Mutating a minibinder against a pentapeptide repeat protein

The target is a pentapeptide repeat-containing protein from Solirubrobacterales.

Target sequence: MAVPARPATPVAPEDDAPVVTDRYAGQRFLGVSLVDTVLRDCDLANVDARRAHVTRLEVHRCRGTGAMLMGTRLRDVVVRDCRVDLATFAQVTMERVVFEDCVLRDSSFAGARLHSVAFVDCDLGSADFEGASCSRVELRGCRLEGVRGIEGLRGARLPWGDLLEHAPVLAAALGLGIIDEEQP

Starting binder sequence: MKKKTFNLADKIYESDGEIIDSETKTFADGRPYYVDTYNVVDEDGKKYKIVVTYYLKNGKPKVIFSYLQEV

The predicted pose of the binder on its target:
């Protein structure tokens, strides 16, 4: 039996890539191109960077609540220790992206194309995957309570223990009910 | 001034090459970087400003961040 292909590791920014710490909250960036950069301790709340082209980016300890990233192309990106709740990744294309230790609660991945993506120890509660597509996608240690559009995660893989924990979410997506076994 | 072209988000923008605003800043590690602004037009003649952030890598510009502003 062939072993399924796993997500590839993102290519890191160039060795001399600058580290940026700044406040961008609420700013609107049209037609963004961002390459070979490390964002650390930035305030990115409610930034509008839709349809951006991002290559070889690391994002550490940043706040991205409400960030608008619709239609963005992400290639070789690591997002670690960030709060990215209520953000929209609708219609994004991702290739070799890792989210680790992130809060992604109430974020939208509607219509996203996810290729070689790992979510590790992320809170994806109430996130939306309606219409998304997945190839080489893994979710490890993630919270999935209230996730919508679970069909959009077709092809994604989870550890056995995580599957057991989230069985009710998966059953609901298939229209399966749970028998109440409570004692009288 | 030498005319310049910029390729951003799969579109081409043309400039007369005049830098209309320029700022020198410093990364946390002490390296200088530059933020230059140009007037540009797209293929349909619509006007924008482009803001370009770069530093010198081996004596040559390395652009790391670019975006458009509506005029």
């Amino acid at each position: 039996m062939a072993v399924p292909a796993r997500p590839a590791t993102p290519v890191a920014p160039e060795d001399d890539a600058p580290v940026v710490t700044d406040r961008y909250a609420g700013q609107r960036f049209l037609g963004v191109s961002l390459v070979d950069t490390v964002l650390r301790d930035c305030d990115l709340a409610n930034v509008d960077a839709r349809r951006a082209h991002v290559t070889r980016l690391e994002v550490h300890r940043c706040r991205g609540t409400g960030a608008m990233l619709m239609g963005t192309r992400l290639r070789d990106v690591v997002v670690r220790d960030c709060r990215v709740d209520l953000a929209t990744f609708a219609q994004v294309t991702m290739e070799r992206v890792v989210f680790e230790d992130c809060v992604l609660r109430d974020s939208s991945f509607a219509g996203a194309r996810l290729h070689s993506v790992a979510f590790v120890d992320c809170d994806l509660g109430s996130a939306d995957f309606e219409g998304a597509s997945c190839s080489r996608v893994e979710l490890r240690g993630c919270r999935l309570e209230g996730v919508r559009g679970i069909e959009g995660l077709r092809g994604a893989r989870l550890p056995w223990g995580d599957l057991l924990e989230h069985a009710p979410v998966l059953a609901a997506a298939l229209g399966l009910g749970i028998i109440d076994e409570e004692q009288p | 001034m030498k005319k310049k072209t910029f390729n951003l988000a799969d579109k081409i923008y043309e400039s007369d090459g005049e830098i209309i605003d320029s700022e020198t800043k410093t990364f946390a590690d002490g390296r200088p970087y530059y933020v230059d602004t140009y007037n540009v037009v797209d293929e349909d003649g619509k006007k924008y400003k482009i803001v370009v952030t770069y530093y010198l890598k081996n004596g040559k510009p390395k652009v790391i961040f670019s975006y458009l502003q509506e005029v």

All structures and binding effects here are computational predictions, not experimental measurements.

Problem. The starting binder is the best design so far. Is its Ala9→Val, Tyr67→Glu variant predicted to be affinity-enhancing, affinity-reducing or affinity-neutral?

Solution. Strongly affinity-reducing, so it is discarded. In the starting binder, loop residue Ala9 grazes target Gly31 and His53, while Tyr67, on strand 6, rests against target Phe29 and Val32. Charged glutamate probably suits that hydrophobic patch poorly, but the variant cannot be placed reliably, leaving the cause uncertain.

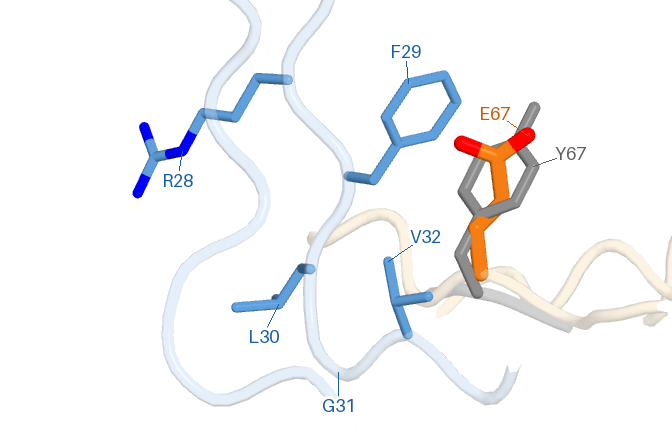
Tyr67→Glu, overlaid on the earlier pose near target Phe29 and Val32, with the old side chain gray, the new one orange and target residues blue. Throughout, dashed lines are the polar contacts of just the one model drawn; the text follows the consensus of the predictions, so the two can differ.

Problem. What do Lys62→Pro and Phe65→Leu do to the modelled interaction?

Solution. They loosen it greatly and are rejected. On strand 6, proline gives up Lys62's salt bridges to target Glu14 and Asp36, and may distort the backbone. Phe65 covers target Phe29, Val32 and Leu34, whereas the smaller leucine reaches only Leu34.

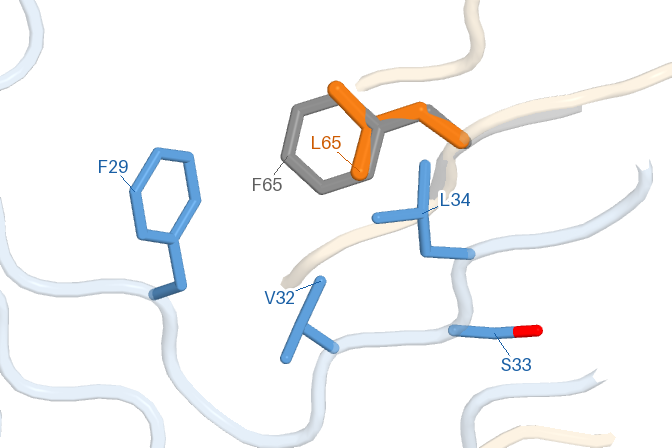
Phe65→Leu with target Phe29, Val32 and Leu34.

Problem. Is the Lys3→Ile, Phe65→Leu variant predicted to bind better than the best design so far?

Solution. No, they are on par, and neither mutation is kept. Loop position 3 makes no lasting target contact with either side chain, and Leu65 again touches only target Leu34. Since leucine is tolerated here, Lys62→Pro probably explains the previous loss.

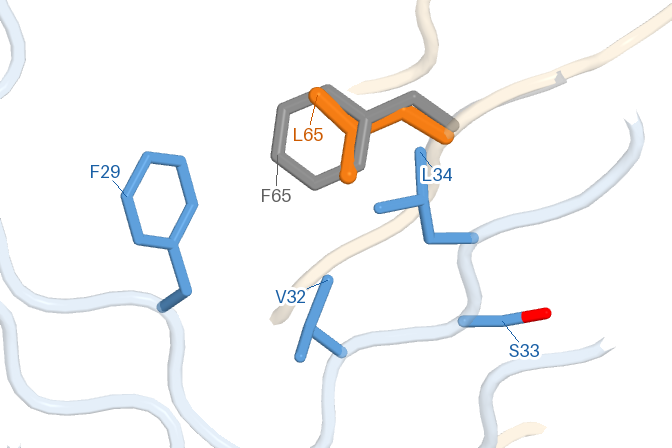
Phe65→Leu beside target Phe29, Val32 and Leu34.

Problem. Do Lys57→Leu and Phe65→Arg weaken or strengthen the predicted grip?

Solution. Neither, so the starting binder stays. On strand 5, leucine forfeits Lys57's salt bridges to target Glu14 and Asp16. Arg65 leaves target Phe29, but its long side chain still lies against Val32 and Leu34 and hydrogen-bonds to Tyr24. A new salt bridge between binder Lys25 and target Asp22 may help offset the losses.

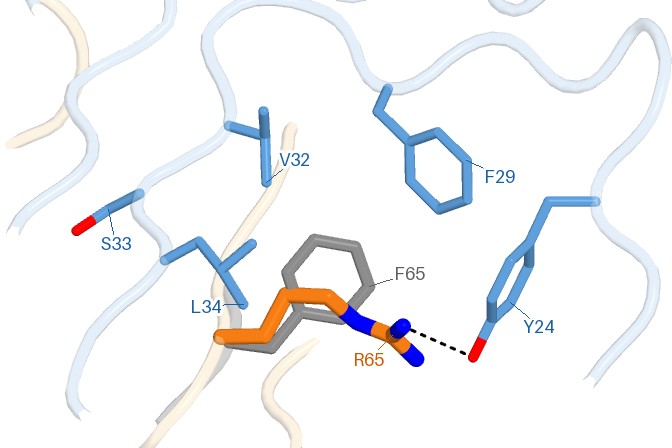
Phe65→Arg with target Tyr24, Val32 and Leu34.

Problem. How would you categorise the predicted effect of Ala9→Met with Ser66→Glu?

Solution. Strongly affinity-reducing; both are dropped. Met9 packs against target Gly31 and Arg51, and Glu66 retains serine's backbone hydrogen bond to target Ser33. These contacts do not explain the loss, though extra bulk in the loop or charge on strand 6 might.

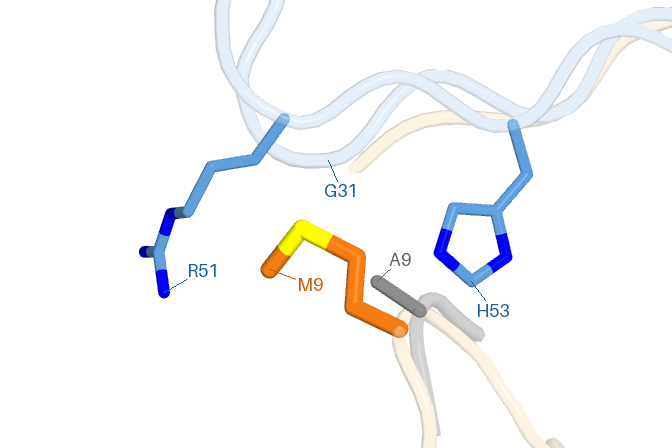
Ala9→Met with target Gly31, Arg51 and His53.

Problem. What happens to the modelled interaction with Arg31→His and Leu68→Trp?

Solution. It loosens greatly, and the variant is set aside. Originally, Arg31 on strand 4 hydrogen-bonds to the backbone of target Asp16, while Leu68 on strand 6 both pairs backbones with target Leu30 and packs against it. Histidine may be too short or tryptophan too bulky, but no dependable bound structure emerges to show which.

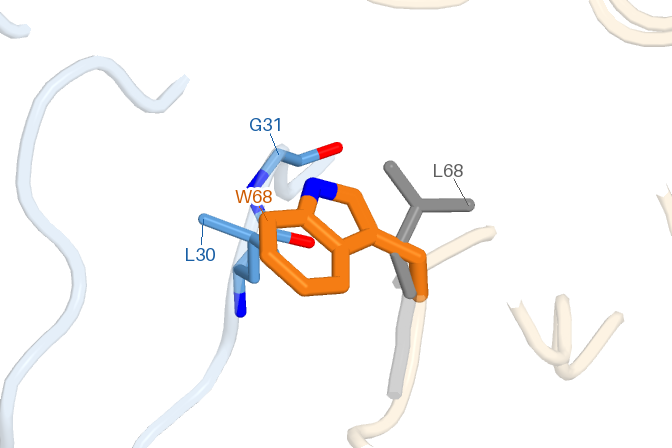
Leu68→Trp, overlaid on the earlier pose near target Leu30 and Gly31.

Problem. Do Tyr55→Met and Phe65→His give a better predicted binder?

Solution. No, a far poorer one, which is discarded. Tyr55, on strand 5, hydrogen-bonds to target Asp16 and rests on Pro18; methionine lacks both its hydroxyl and its ring. Histidine makes position 65 more polar. The variant's placement is uncertain, but position 65's earlier tolerance casts suspicion on Met55.

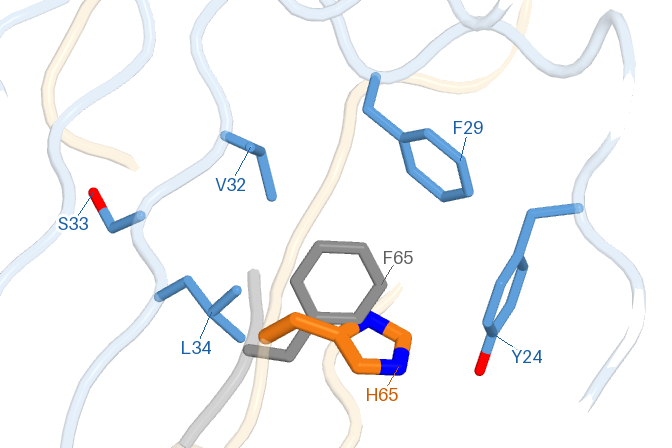
Phe65→His with target Phe29, Val32 and Leu34.

Problem. Is the predicted grip weakened or strengthened by Phe27→Ala and Lys57→Glu?

Solution. Weakened, so neither is kept. Ala27, on strand 3, still touches target Pro18, though with a smaller side chain. Glu57 puts negative charge beside target Glu14 and Asp16, where lysine formed salt bridges, and binder Lys62 loses target Asp36. As neutral Leu57 was tolerated, repulsion plausibly contributes.

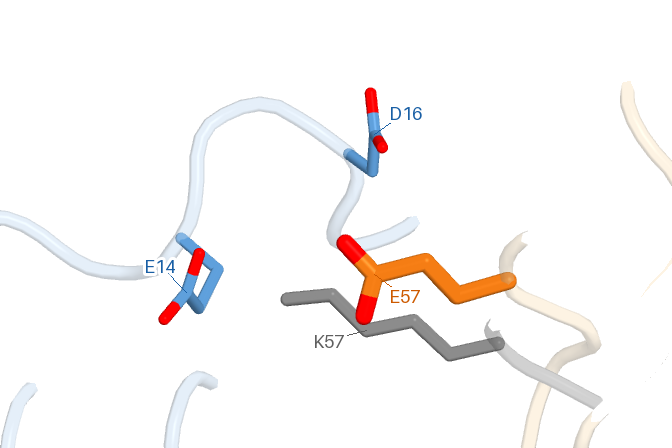
Lys57→Glu with target Glu14 and Asp16.

Problem. In which category of predicted affinity does Ile64→Tyr with Phe65→Gln fall?

Solution. Affinity-neutral, and the starting binder stays. Tyr64, on strand 6, keeps isoleucine's backbone hydrogen bond to target Val35 and adds packing against Pro18 and Thr37. Gln65 retains target Leu34 but leaves Phe29 and Val32. Gain and loss may cancel.

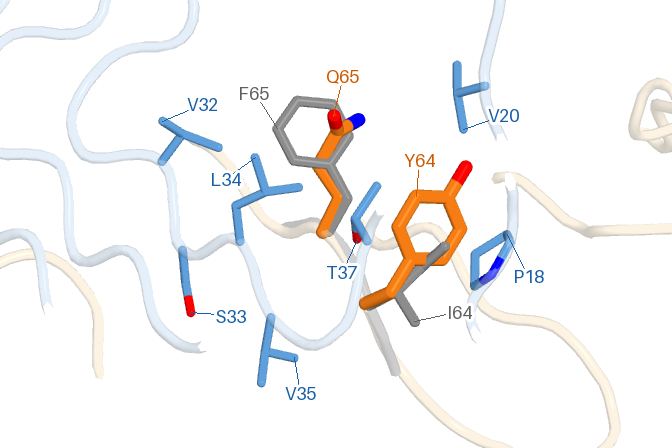
Ile64→Tyr and Phe65→Gln with target Pro18, Leu34, Val35 and Thr37.

Problem. What do Tyr55→Arg and Ile64→Val do to the computed interaction?

Solution. They loosen it greatly and are rejected. The local contacts look favorable: Arg55 forms salt bridges to target Glu14 and Asp16 and still touches Pro18, while Val64 keeps the backbone bond to target Val35 and packs against Pro18 and Thr37. However, binder Lys62 loses its salt bridge to target Asp36. That, or the missing tyrosine ring, may outweigh the gains.

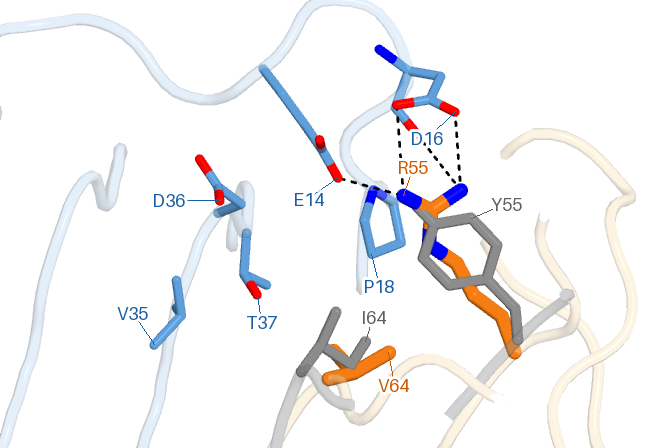
Ile64→Val and Tyr55→Arg with target Glu14, Asp16, Pro18 and Val35.

Problem. Is the Ala9→Asn, Ile64→Leu variant expected to outbind the best design so far?

Solution. No, it is far poorer and is dropped. Asn9 hydrogen-bonds to target His53 and the Gly31 backbone. Leu64 touches target Pro18 but loses the backbone bond to Val35, and binder Arg31 releases target Asp16. Disturbed strand pairing may cost more than the loop gains.

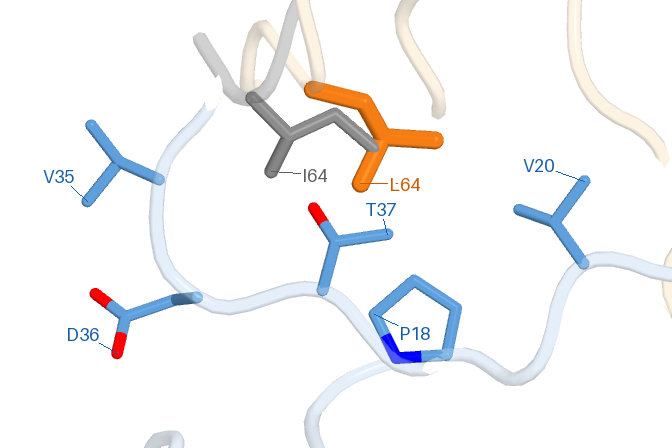
Ile64→Leu with target Pro18 and Val35.

Problem. Do Ala9→Gln and Tyr55→Met weaken or strengthen the modelled grip?

Solution. They weaken it sharply, and neither is kept. Gln9 hydrogen-bonds to the backbone of target Gly31, Val32 and Arg51. Met55 still touches target Pro18, but neither it nor binder Arg31 bonds to Asp16, and binder Lys62 loses target Asp36. Contacts gained at position 9 seem a poor trade for those along this acidic region.

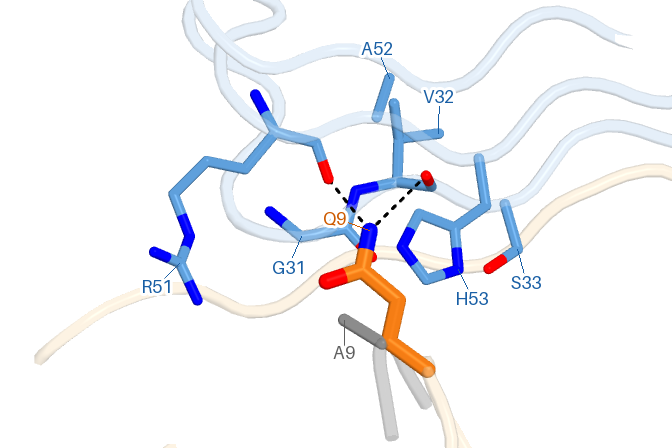
Ala9→Gln with target Gly31, Val32, Arg51 and His53.

Problem. Are Ala28→Asn and Ser66→Met predicted to enhance affinity, reduce it or leave it unchanged?

Solution. They enhance it, and this variant becomes the best design so far. Loop residue Ala28 only brushes target Val19, whereas Asn28 pairs backbones with it, packs against Val19 and Val20, and hydrogen-bonds to Thr21, including its backbone. The amide seems well matched to these polar groups. Met66 keeps the backbone bond to target Ser33 and adds packing there, so either mutation could contribute.

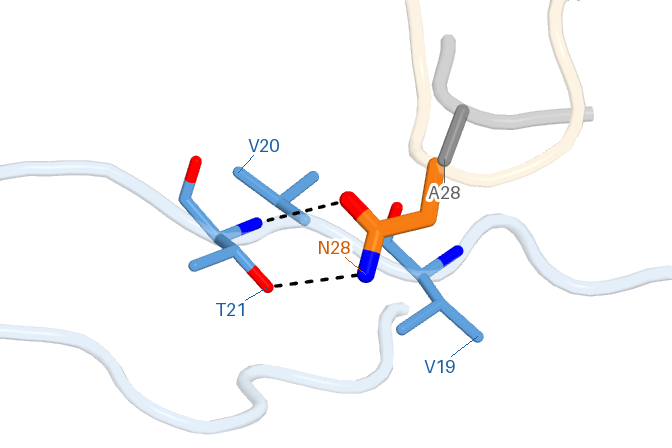
Ala28→Asn with target Val19, Val20 and Thr21.

Problem. Building on that design, what do Phe65→Met and Met66→Thr do to the predicted interaction?

Solution. They tighten it, and both are carried forward with Asn28. Met65 covers target Phe29, Val32 and Leu34, as phenylalanine did. Thr66 keeps the backbone bond to target Ser33 but gives up the packing. The contacts do not explain the gain; flexible methionine may fit more comfortably, or branched threonine may steady the strand.

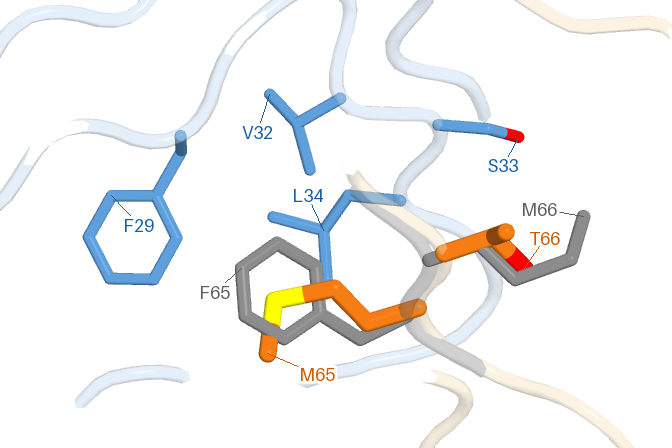
Phe65→Met and Met66→Thr with target Phe29, Val32, Ser33 and Leu34.

Problem. Is the Phe27→Asn, Tyr67→Arg variant a better predicted binder than the best design so far?

Solution. No, it is far poorer and is discarded. Asn27 touches target Pro18 but loses phenylalanine's contact with Val20. Arg67 still lies against target Phe29 and Val32, yet neighboring binder Leu68 loses both its backbone bond and its packing with target Leu30. Removing either ring could plausibly unsettle the fit.

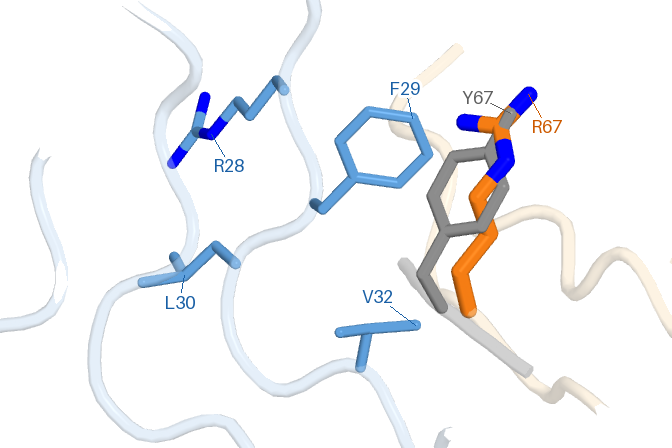
Tyr67→Arg with target Phe29, Leu30 and Val32.

Problem. Do Ala9→Ser and Tyr67→Phe weaken or strengthen the expected grip?

Solution. Neither, so they are not adopted. Small Ser9 adds a hydrogen bond to the backbone of target Gly31. Phe67 packs against target Phe29 and Val32 just as tyrosine does, suggesting that the ring matters more than the hydroxyl.

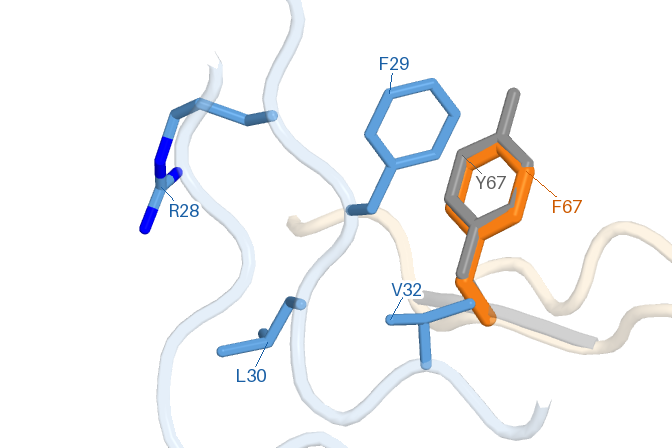
Tyr67→Phe with target Phe29 and Val32.

Problem. How would you categorise the predicted effect of Leu8→Asn with Leu68→Arg?

Solution. Affinity-neutral, and neither is kept. On strand 1, Asn8 trades leucine's packing against target Gly31 for a hydrogen bond to its backbone. Arg68 preserves both backbone pairing and packing with target Leu30, its long aliphatic stem apparently standing in for leucine.

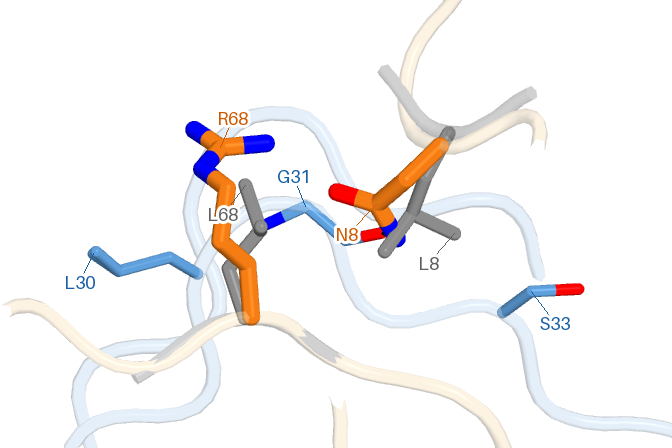
Leu68→Arg and Leu8→Asn with target Leu30 and Gly31.

The best design overall carries Ala28→Asn, Phe65→Met and Ser66→Thr. It is predicted to bind better than the starting binder, and its interface is modelled with confidence.

Final binder sequence: MKKKTFNLADKIYESDGEIIDSETKTFNDGRPYYVDTYNVVDEDGKKYKIVVTYYLKNGKPKVIMTYLQEV

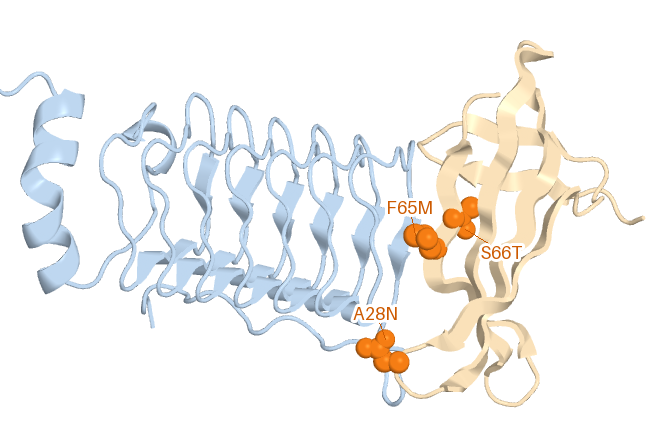
The final complex, with the target pale blue, the binder pale orange and side chains that differ from the start as orange spheres.

The predictions favor a binder whose positions 64, 66 and 68 pair backbones with target Val35, Ser33 and Leu30. Between them, Met65 and an aromatic residue at 67 cover the hydrophobic patch of target Phe29, Val32 and Leu34, although position 65 tolerates several side chains. Threonine suits position 66. Binder Phe27 and Asn28 hold the target loop from Pro18 to Thr21, while binder Tyr55, Arg31, Lys57 and Lys62 meet the acidic region of target Glu14, Asp16 and Asp36.

The predictions argue against proline at binder position 62, negative charge at 57 or 66, charge at 67, replacing Phe27 or Tyr55, and anything larger than serine at 9. Because the mutations come in pairs, these attributions remain inferences.